Designing a minibinder for a Phascolarctobacterium HEPN domain-containing protein

The target is a HEPN domain-containing protein from Phascolarctobacterium, possibly just one domain of it.

Target sequence: MNFGRYKRIGKMRYVKKGTEIADEYSVYATNDEKAADVLLKNGLYNESAYYYIQAMEKVVKTAISSKIDVTNTYYAAKLKAIGHSLDLAIDFFLELLVYGKDDVLSQQLEHQLKAVVFKNVRFSSLHNNIRYPIYSEKWGSYGFLEISREDCEELQHMLKVLKEYMKQIQVMI

Starting binder sequence: SFYLEFTDEQIEKIAKKVAKKVKKIKKKKGMSDEEAEELFMRLMSFILPPVSDERIRELAEKFLNQ

The predicted pose of the binder on its target:
């Protein structure tokens, strides 16, 4: 970035140790959950769902960061490529958990995480699609994905289950 | 499906891998045999909830305790 004349919002803080990254992700996940809870109480369901999904992404990144040195340029690049995608974060976590190959154990762990914890929800760009109109070339107009209270409560529960799953399985990493 | 169903042979393959991991942890952390068995029981119950505690103890005897 070559435009040093722009006004800045905020100050950058850097950490010295890779081990601090997992704690930082955990703090961000907790804050996202708190924000989602407030939004749910106020009937802002699309906004609430966004924060629950982001909290889950950060819970997964907490687990990743606790087990590998994410200051390593290779892993930092992989995290950057994931962006804010919960699906891609899940895939990277599973890759680390089972070491790439295999077998019935790998199948069971992937099934537990994707089907039992995440209930086969496809997150893709959901975190964006619940915040913006979606152009449909087929309809020649825009769609609006509306999140119900029940959807939010399901995501809230899913986040709690995910946190417990990560706590139980972390020794296998 | 909500559950993957595994044959008894597949359950034993999972138990073998979990036991291998538990043995590594036991050696690295200086765990007692009892602590290692407790860890094995917890992991197996979590990974394969339908499998009974009795069956998991049999698997521990077979793959963890030699």
């Amino acid at each position: 970035m070559n435009f040093g004349r722009y006004k800045r919002i905020g100050k950058m803080r850097y950490v010295k140790k890779g081990t601090e990254i997992a704690d930082e992700y955990s703090v961000y996940a907790t804050n996202d959950e708190k924000a989602a809870d407030v939004l749910l109480k106020n009937g802002l369901y699309n906004e609430s769902a966004y924060y629950y999904i982001q909290a889950m992404e950060k819970v997964v990144k907490t687990a990743i960061s606790s087990k590998i040195d994410v200051t390593n340029t290779y892993y930092a690049a992989k995290l950057k490529a994931i962006g804010h995608s919960l699906d891609l974060a899940i895939d990277f976590f599973l890759e680390l958990l089972v070491y790439g190959k295999d077998d019935v154990l790998s199948q069971q762990l992937e099934h537990q995480l994707k089907a039992v914890v995440f209930k086969n929800v496809r997150f893709s760009s959901l975190h964006n699609n619940i915040r913006y109109p979606i152009y449909s070339e087929k309809w020649g107009s825009y769609g609006f994905l509306e999140i119900s209270r029940e959807d939010c409560e399901e995501l809230q529960h899913m986040l709690k289950v995910l946190k417990e799953y990560m706590k139980q399985i972390q020794v296998m990493i | 499906s909500f559950y993957l169903e595994f044959t008894d042979e597949q359950i034993e393959k999972i138990a073998k891998k979990v036991a291998k991991k538990v043995k590594k942890i036991k050696k690295k952390k200086g765990m007692s045999d009892e602590e290692a068995e407790e860890l094995f029981m917890r992991l197996m119950s979590f990974i394969l909830p339908p499998v009974s505690d009795e069956r998991i103890r049999e698997l521990a005897e077979k793959f963890l305790n030699q």

All structures and binding outcomes here are computed predictions, and none has been measured.

1. What do F2Y and F6I do to the starting design? In the binder's opening loop, Phe2 touches target Val116 and hydrogen-bonds through its backbone to target His111, while Phe6 rests on target Val104 and Gln108. Result: The design ranks about the same, so the start remains the current lead. Tyr2 loses the hydrogen bond and Ile6 only grazes target Gln108, but binder Tyr3 now meets target Val116, perhaps compensating.

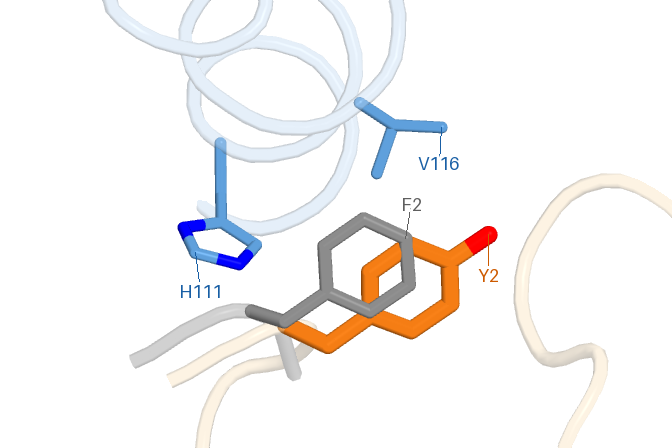
F2Y beside target His111 and Val116, with the old side chain gray, the new one orange and target residues blue. Throughout, dashed lines are the polar contacts of just the one model drawn; the discussion ignores those that don't recur across predictions.

2. How do L39V and F46Y fare? In the binder's second helix, Leu39 grazes target Val171, while Phe46 lies against target Tyr165, Gln168 and Ile169, its backbone bonding to target Gln112. Result: The calculation strongly disfavors the pair and finds no reliable binding arrangement. The added hydroxyl may suit this largely nonpolar patch poorly, though either replacement could be responsible.

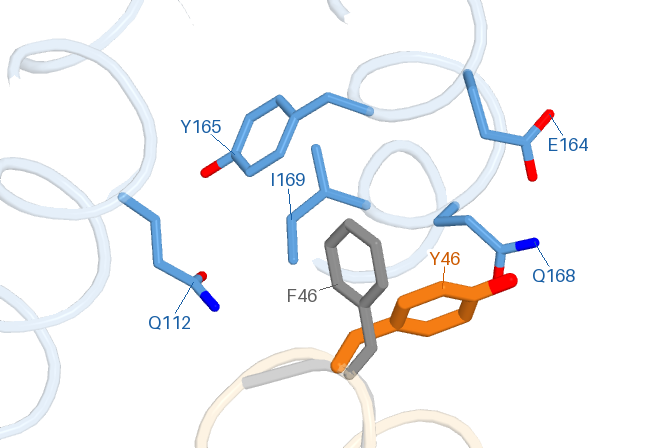
F46Y overlaid on the earlier pose, near target Tyr165, Gln168 and Ile169.

3. What follows from K17Q and K21Q in the first helix? Binder Lys17 forms a salt bridge with target Asp103 and touches target Leu105; Lys21 touches target Met172. Result: The pair is predicted to boost binding greatly, making this the current lead. Gln17 hydrogen-bonds to the backbone of target Asp102, and Gln21 to that of target Val171 and Ile173. Neutral amides seem well matched to these exposed backbone groups.

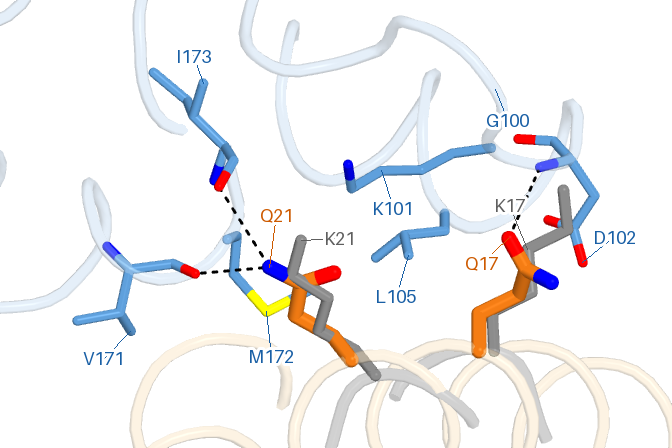
K17Q and K21Q with target Asp102, Leu105, Val171, Met172 and Ile173.

4. What happens with L4H, K13F, L43R and I47F? Binder Leu4 touches target Gln107 and His111, Lys13 pairs with target Asp103, and Leu43 covers target Val171 and Met172. Ile47 nestles among target Leu105, Leu109 and Ile169. Result: The design ranks far worse and cannot be placed with confidence. Charge and bulk at nonpolar contacts are plausible causes, as is removing the salt bridge.

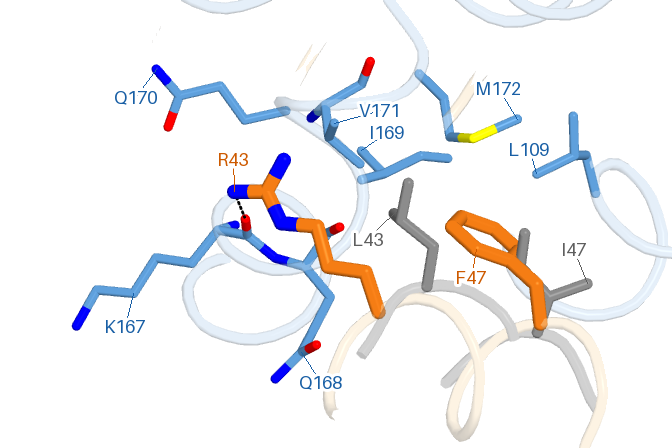
I47F and L43R near target Leu109, Ile169, Val171 and Met172.

5. What do Q10E and K13R change? Both first-helix residues touch target Val104, and Lys13 also pairs with target Asp103. Result: The replacements are expected to enhance affinity and join the current lead. Both positions still touch target Val104, while Arg13 forms a salt bridge with target Asp102. Arginine's broad charged group may suit this acidic spot, but Glu10 could contribute too.

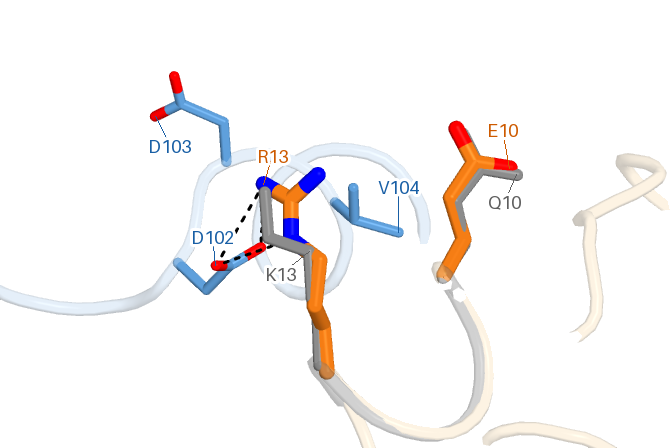
K13R and Q10E beside target Asp102, Asp103 and Val104.

6. How does a design with Q21V and I47T compare? Binder Gln21 bonds to the backbone of target Val171. Ile47 contacts target Leu105, Leu109 and Ile169, its backbone bonding to target Gln108 and Gln112. Result: The pair is predicted to be very harmful, and no dependable complex emerges. Valine's side chain cannot hydrogen-bond, and threonine brings a hydroxyl to a greasy surface; either may matter.

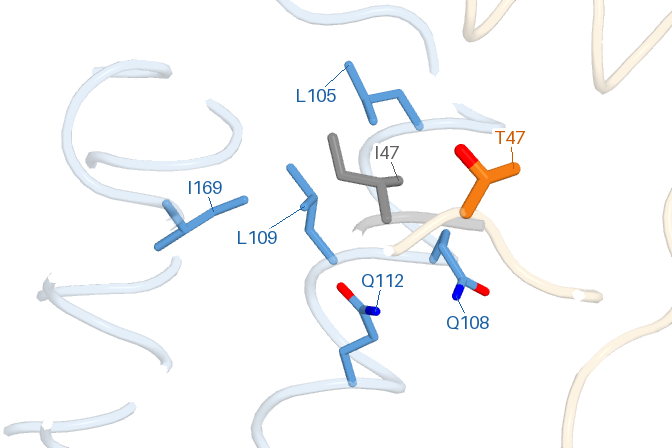
I47T overlaid on the earlier pose, near target Leu105, Leu109 and Ile169.

7. What is the effect of F2T and E58A? Binder Phe2 leans on target His111 and bonds to it through the backbone; Glu58, in the third helix, has no lasting target contact. Result: The design ranks better and becomes the current lead. Thr2 keeps the bond, and binder Arg42 now rests against target Gln168. The ring appears dispensable, although the contacts do not clearly explain the gain.

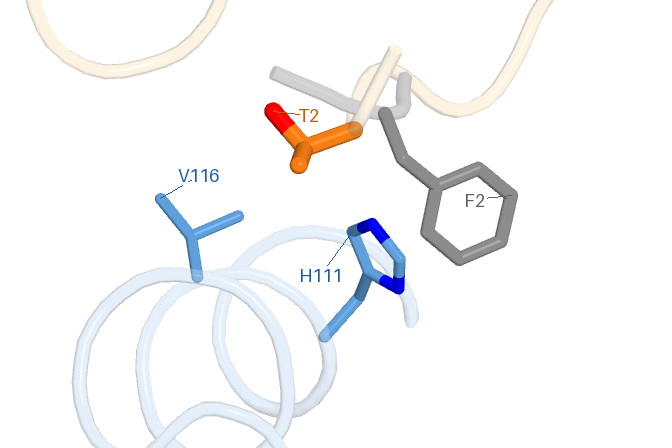
F2T beside target His111 and Val116.

8. What comes of Q17D, I25V, L43Y and I47H? Binder Gln17 bonds to the backbone of target Asp102, Ile25 and Leu43 touch target Val171, and Ile47 meets target Leu105, Leu109 and Ile169. Result: Predicted binding diminishes sharply, leaving the binder's placement uncertain. Asp17 may repel the target's aspartates, and polar rings may fit badly where aliphatic side chains sat.

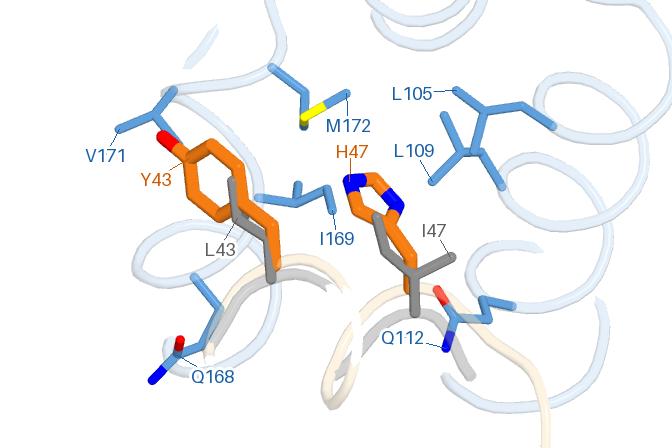
I47H and L43Y overlaid on the earlier pose, near target Leu109, Ile169, Val171 and Met172.

9. How do E10M and I47L perform? Binder Glu10 touches target Val104, and Ile47 ends the second helix against target Leu105, Leu109 and Ile169. Result: The design is disfavored by the calculation. Met10 keeps its contact, but Leu47 loses target Ile169 and the backbone bond to target Gln112. This suggests that branching matters here as well as hydrophobicity, though Met10 may share responsibility.

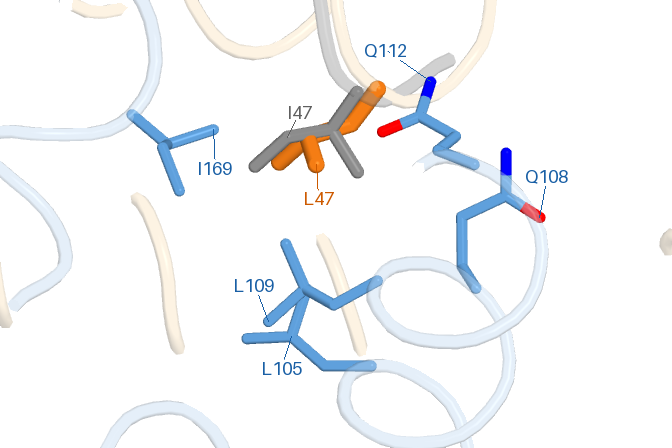
I47L among target Leu105, Leu109, Gln112 and Ile169.

10. What about E10V with L43F? Binder Glu10 lies on target Val104, and Leu43 on target Val171 and Met172. Result: The pair is expected to reduce affinity substantially. Both positions keep their partners, yet binder Leu4 loses target His111 and Phe6 loses target Val104. The larger ring may shift the binder enough to disturb its opening loop.

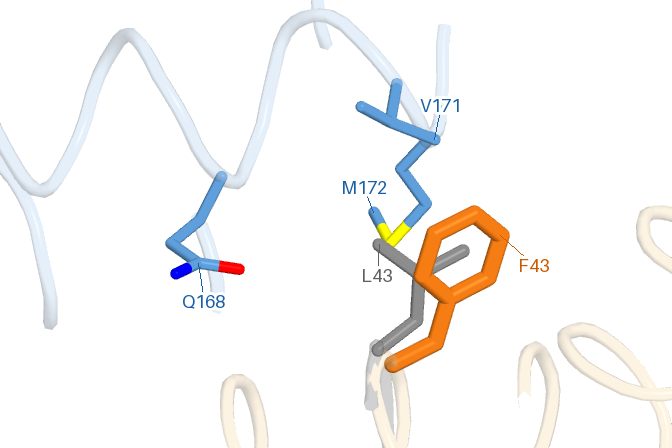
L43F beside target Gln168, Val171 and Met172.

11. Where do T2E, Y3E, F6Y and F63V take the design? Binder Thr2 bonds through its backbone to target His111, which Tyr3 grazes. Phe6 rests on target Val104 and Gln108, while third-helix Phe63 makes no consistent target contact. Result: The calculation favors this design, now the current lead. Tyr6 keeps the packing and adds a hydrogen bond to target Gln108. Binder Arg13 gains a salt bridge to target Asp103, and Gln17 a further bond to target Asp102. These polar links may explain the gain, but no single replacement can be credited.

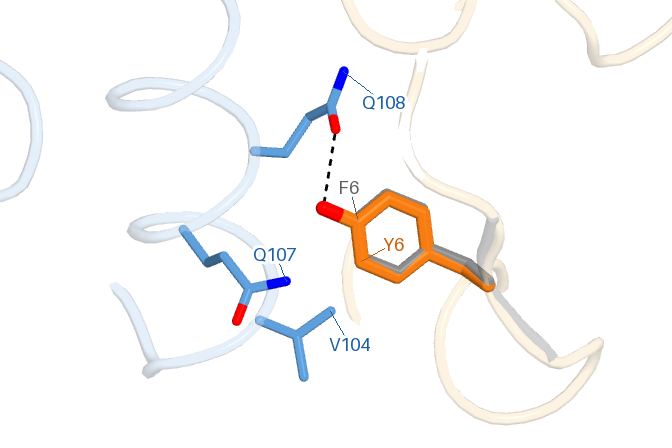
F6Y beside target Val104, Gln107 and Gln108.

12. What do Q17H and L43V bring? Binder Gln17 bonds to the backbone and side chain of target Asp102, and Leu43 covers target Val171 and Met172. Result: The design ranks worse. Val43 keeps its partners, but His17 loses the side-chain bond, and binder Arg13 loses its bridge to target Asp103. A thinner polar network is one likely cause.

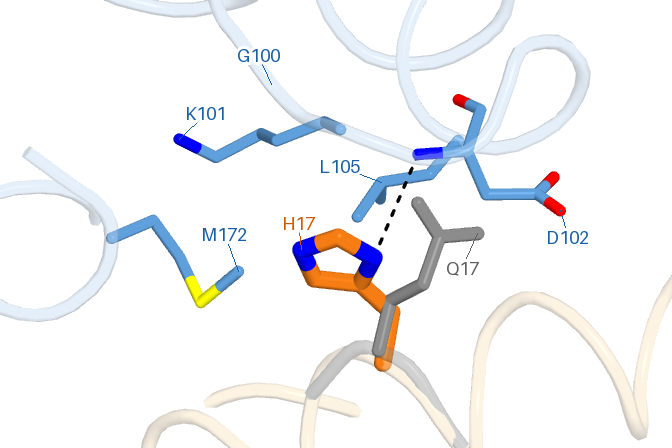
Q17H near target Lys101, Asp102 and Leu105.

13. How do Y6W and I14F fare? Binder Tyr6 touches target Val104 and bonds to target Gln108; first-helix Ile14 sits on target Val104 and Leu105. Result: The pair is predicted to diminish binding severely, with no trustworthy bound structure. Both side chains grow, so crowding around target Val104 is plausible.

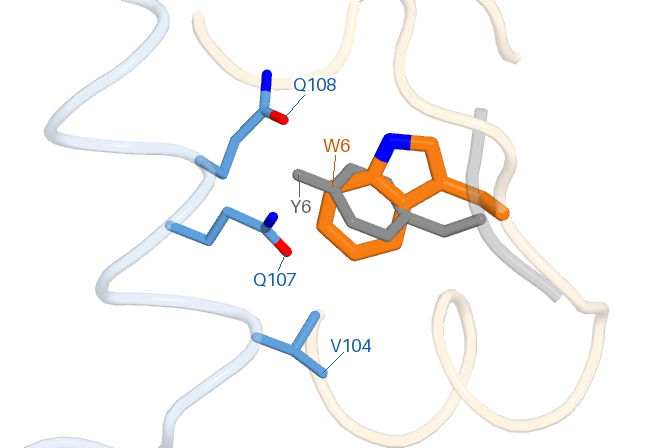
Y6W near target Val104, Gln107 and Gln108.

14. What happens with I14V and R42T? Binder Ile14 contacts target Val104 and Leu105, while second-helix Arg42 bonds to the backbone and side chain of target Gln168. Result: The design ranks much worse. Val14 keeps its partners, but Thr42 scarcely reaches target Gln168, and binder Arg13 and Gln17 lose links to the target's aspartates. Shorter side chains may loosen the seating of both helices.

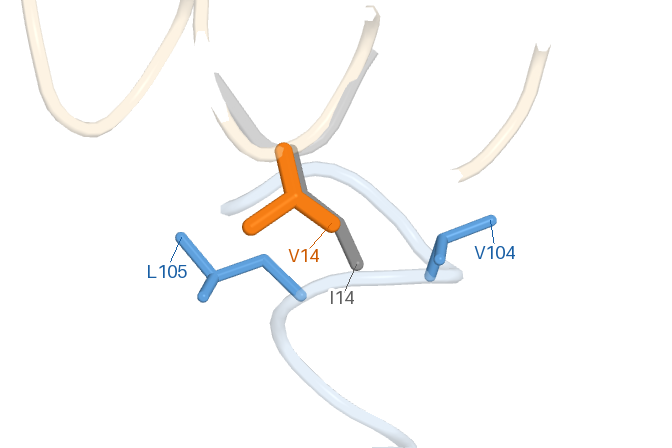
I14V against target Val104 and Leu105.

15. What follows from R13Q and R42Q? Binder Arg13 bridges target Asp102 and Asp103, and Arg42 bonds to target Gln168. Result: The replacements are expected to reduce affinity. Gln13 hydrogen-bonds to target Asp102 but cannot form salt bridges, and Gln42 has no stable target contact. Arginine's charge and reach are probably missed.

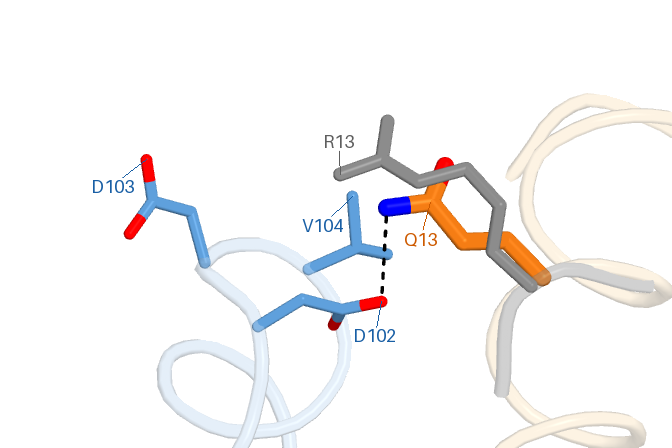
R13Q beside target Asp102, Asp103 and Val104.

16. What is the effect of Q21V and L43M? Binder Gln21 bonds to the backbone of target Val171 and touches target Met172; Leu43 rests on both. Result: The calculation strongly disfavors the design. Met43 keeps its partners, but Val21 lacks the hydrogen bond, and binder Arg42 loses its bond to the backbone of target Gln168. Nonpolar contact alone seems insufficient at this end of the target.

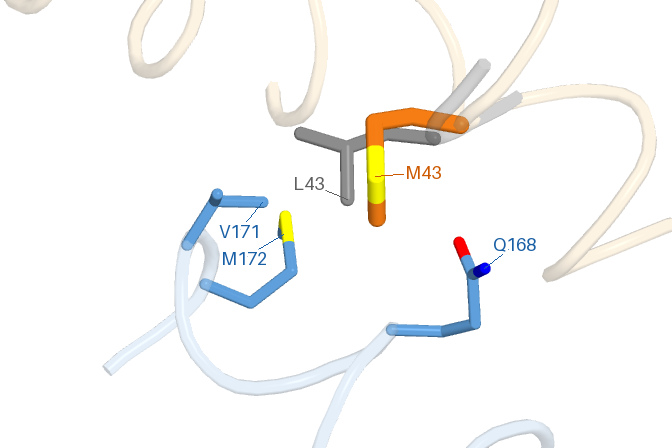
L43M beside target Gln168, Val171 and Met172.

The best overall is design 11, which ranks far better than the start and carries F2E, Y3E, F6Y, Q10E, K13R, K17Q, K21Q, E58A and F63V.

Final binder sequence: SEELEYTDEEIERIAKQVAKQVKKIKKKKGMSDEEAEELFMRLMSFILPPVSDERIRALAEKVLNQ

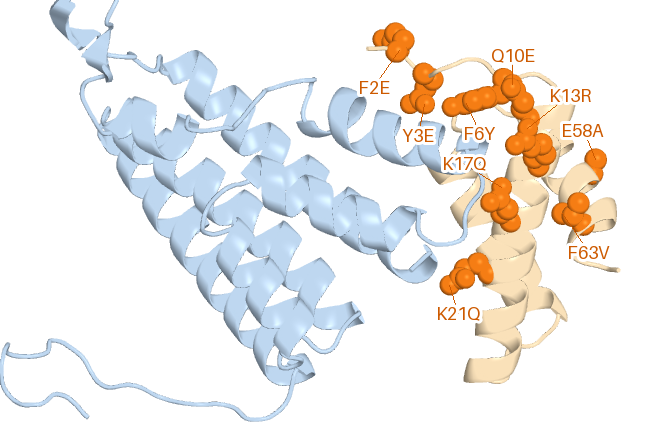
The final complex, with the target pale blue, the binder pale orange and side chains that differ from the start as orange spheres.

The predictions favor a closely fitted nonpolar center: binder Ile14 on target Val104 and Leu105, Leu43 on target Val171 and Met172, Phe46 on target Tyr165 and Ile169, and Ile47 on target Leu109, Ile169 and Met172.

Around it, they favor polar side chains with enough reach: binder Arg13 for target Asp102 and Asp103, Gln17 for target Asp102, Gln21 for the backbone of target Val171, Arg42 for target Gln168, and Tyr6 for target Gln108. Binder position 2 bonds through its backbone and needs no ring.

The predictions argue against resizing, reshaping or adding polarity to the central side chains, and against shortening the binder's hydrogen-bonding residues at 13, 21 and 42. Because every design combines replacements, each single-position preference remains an inference.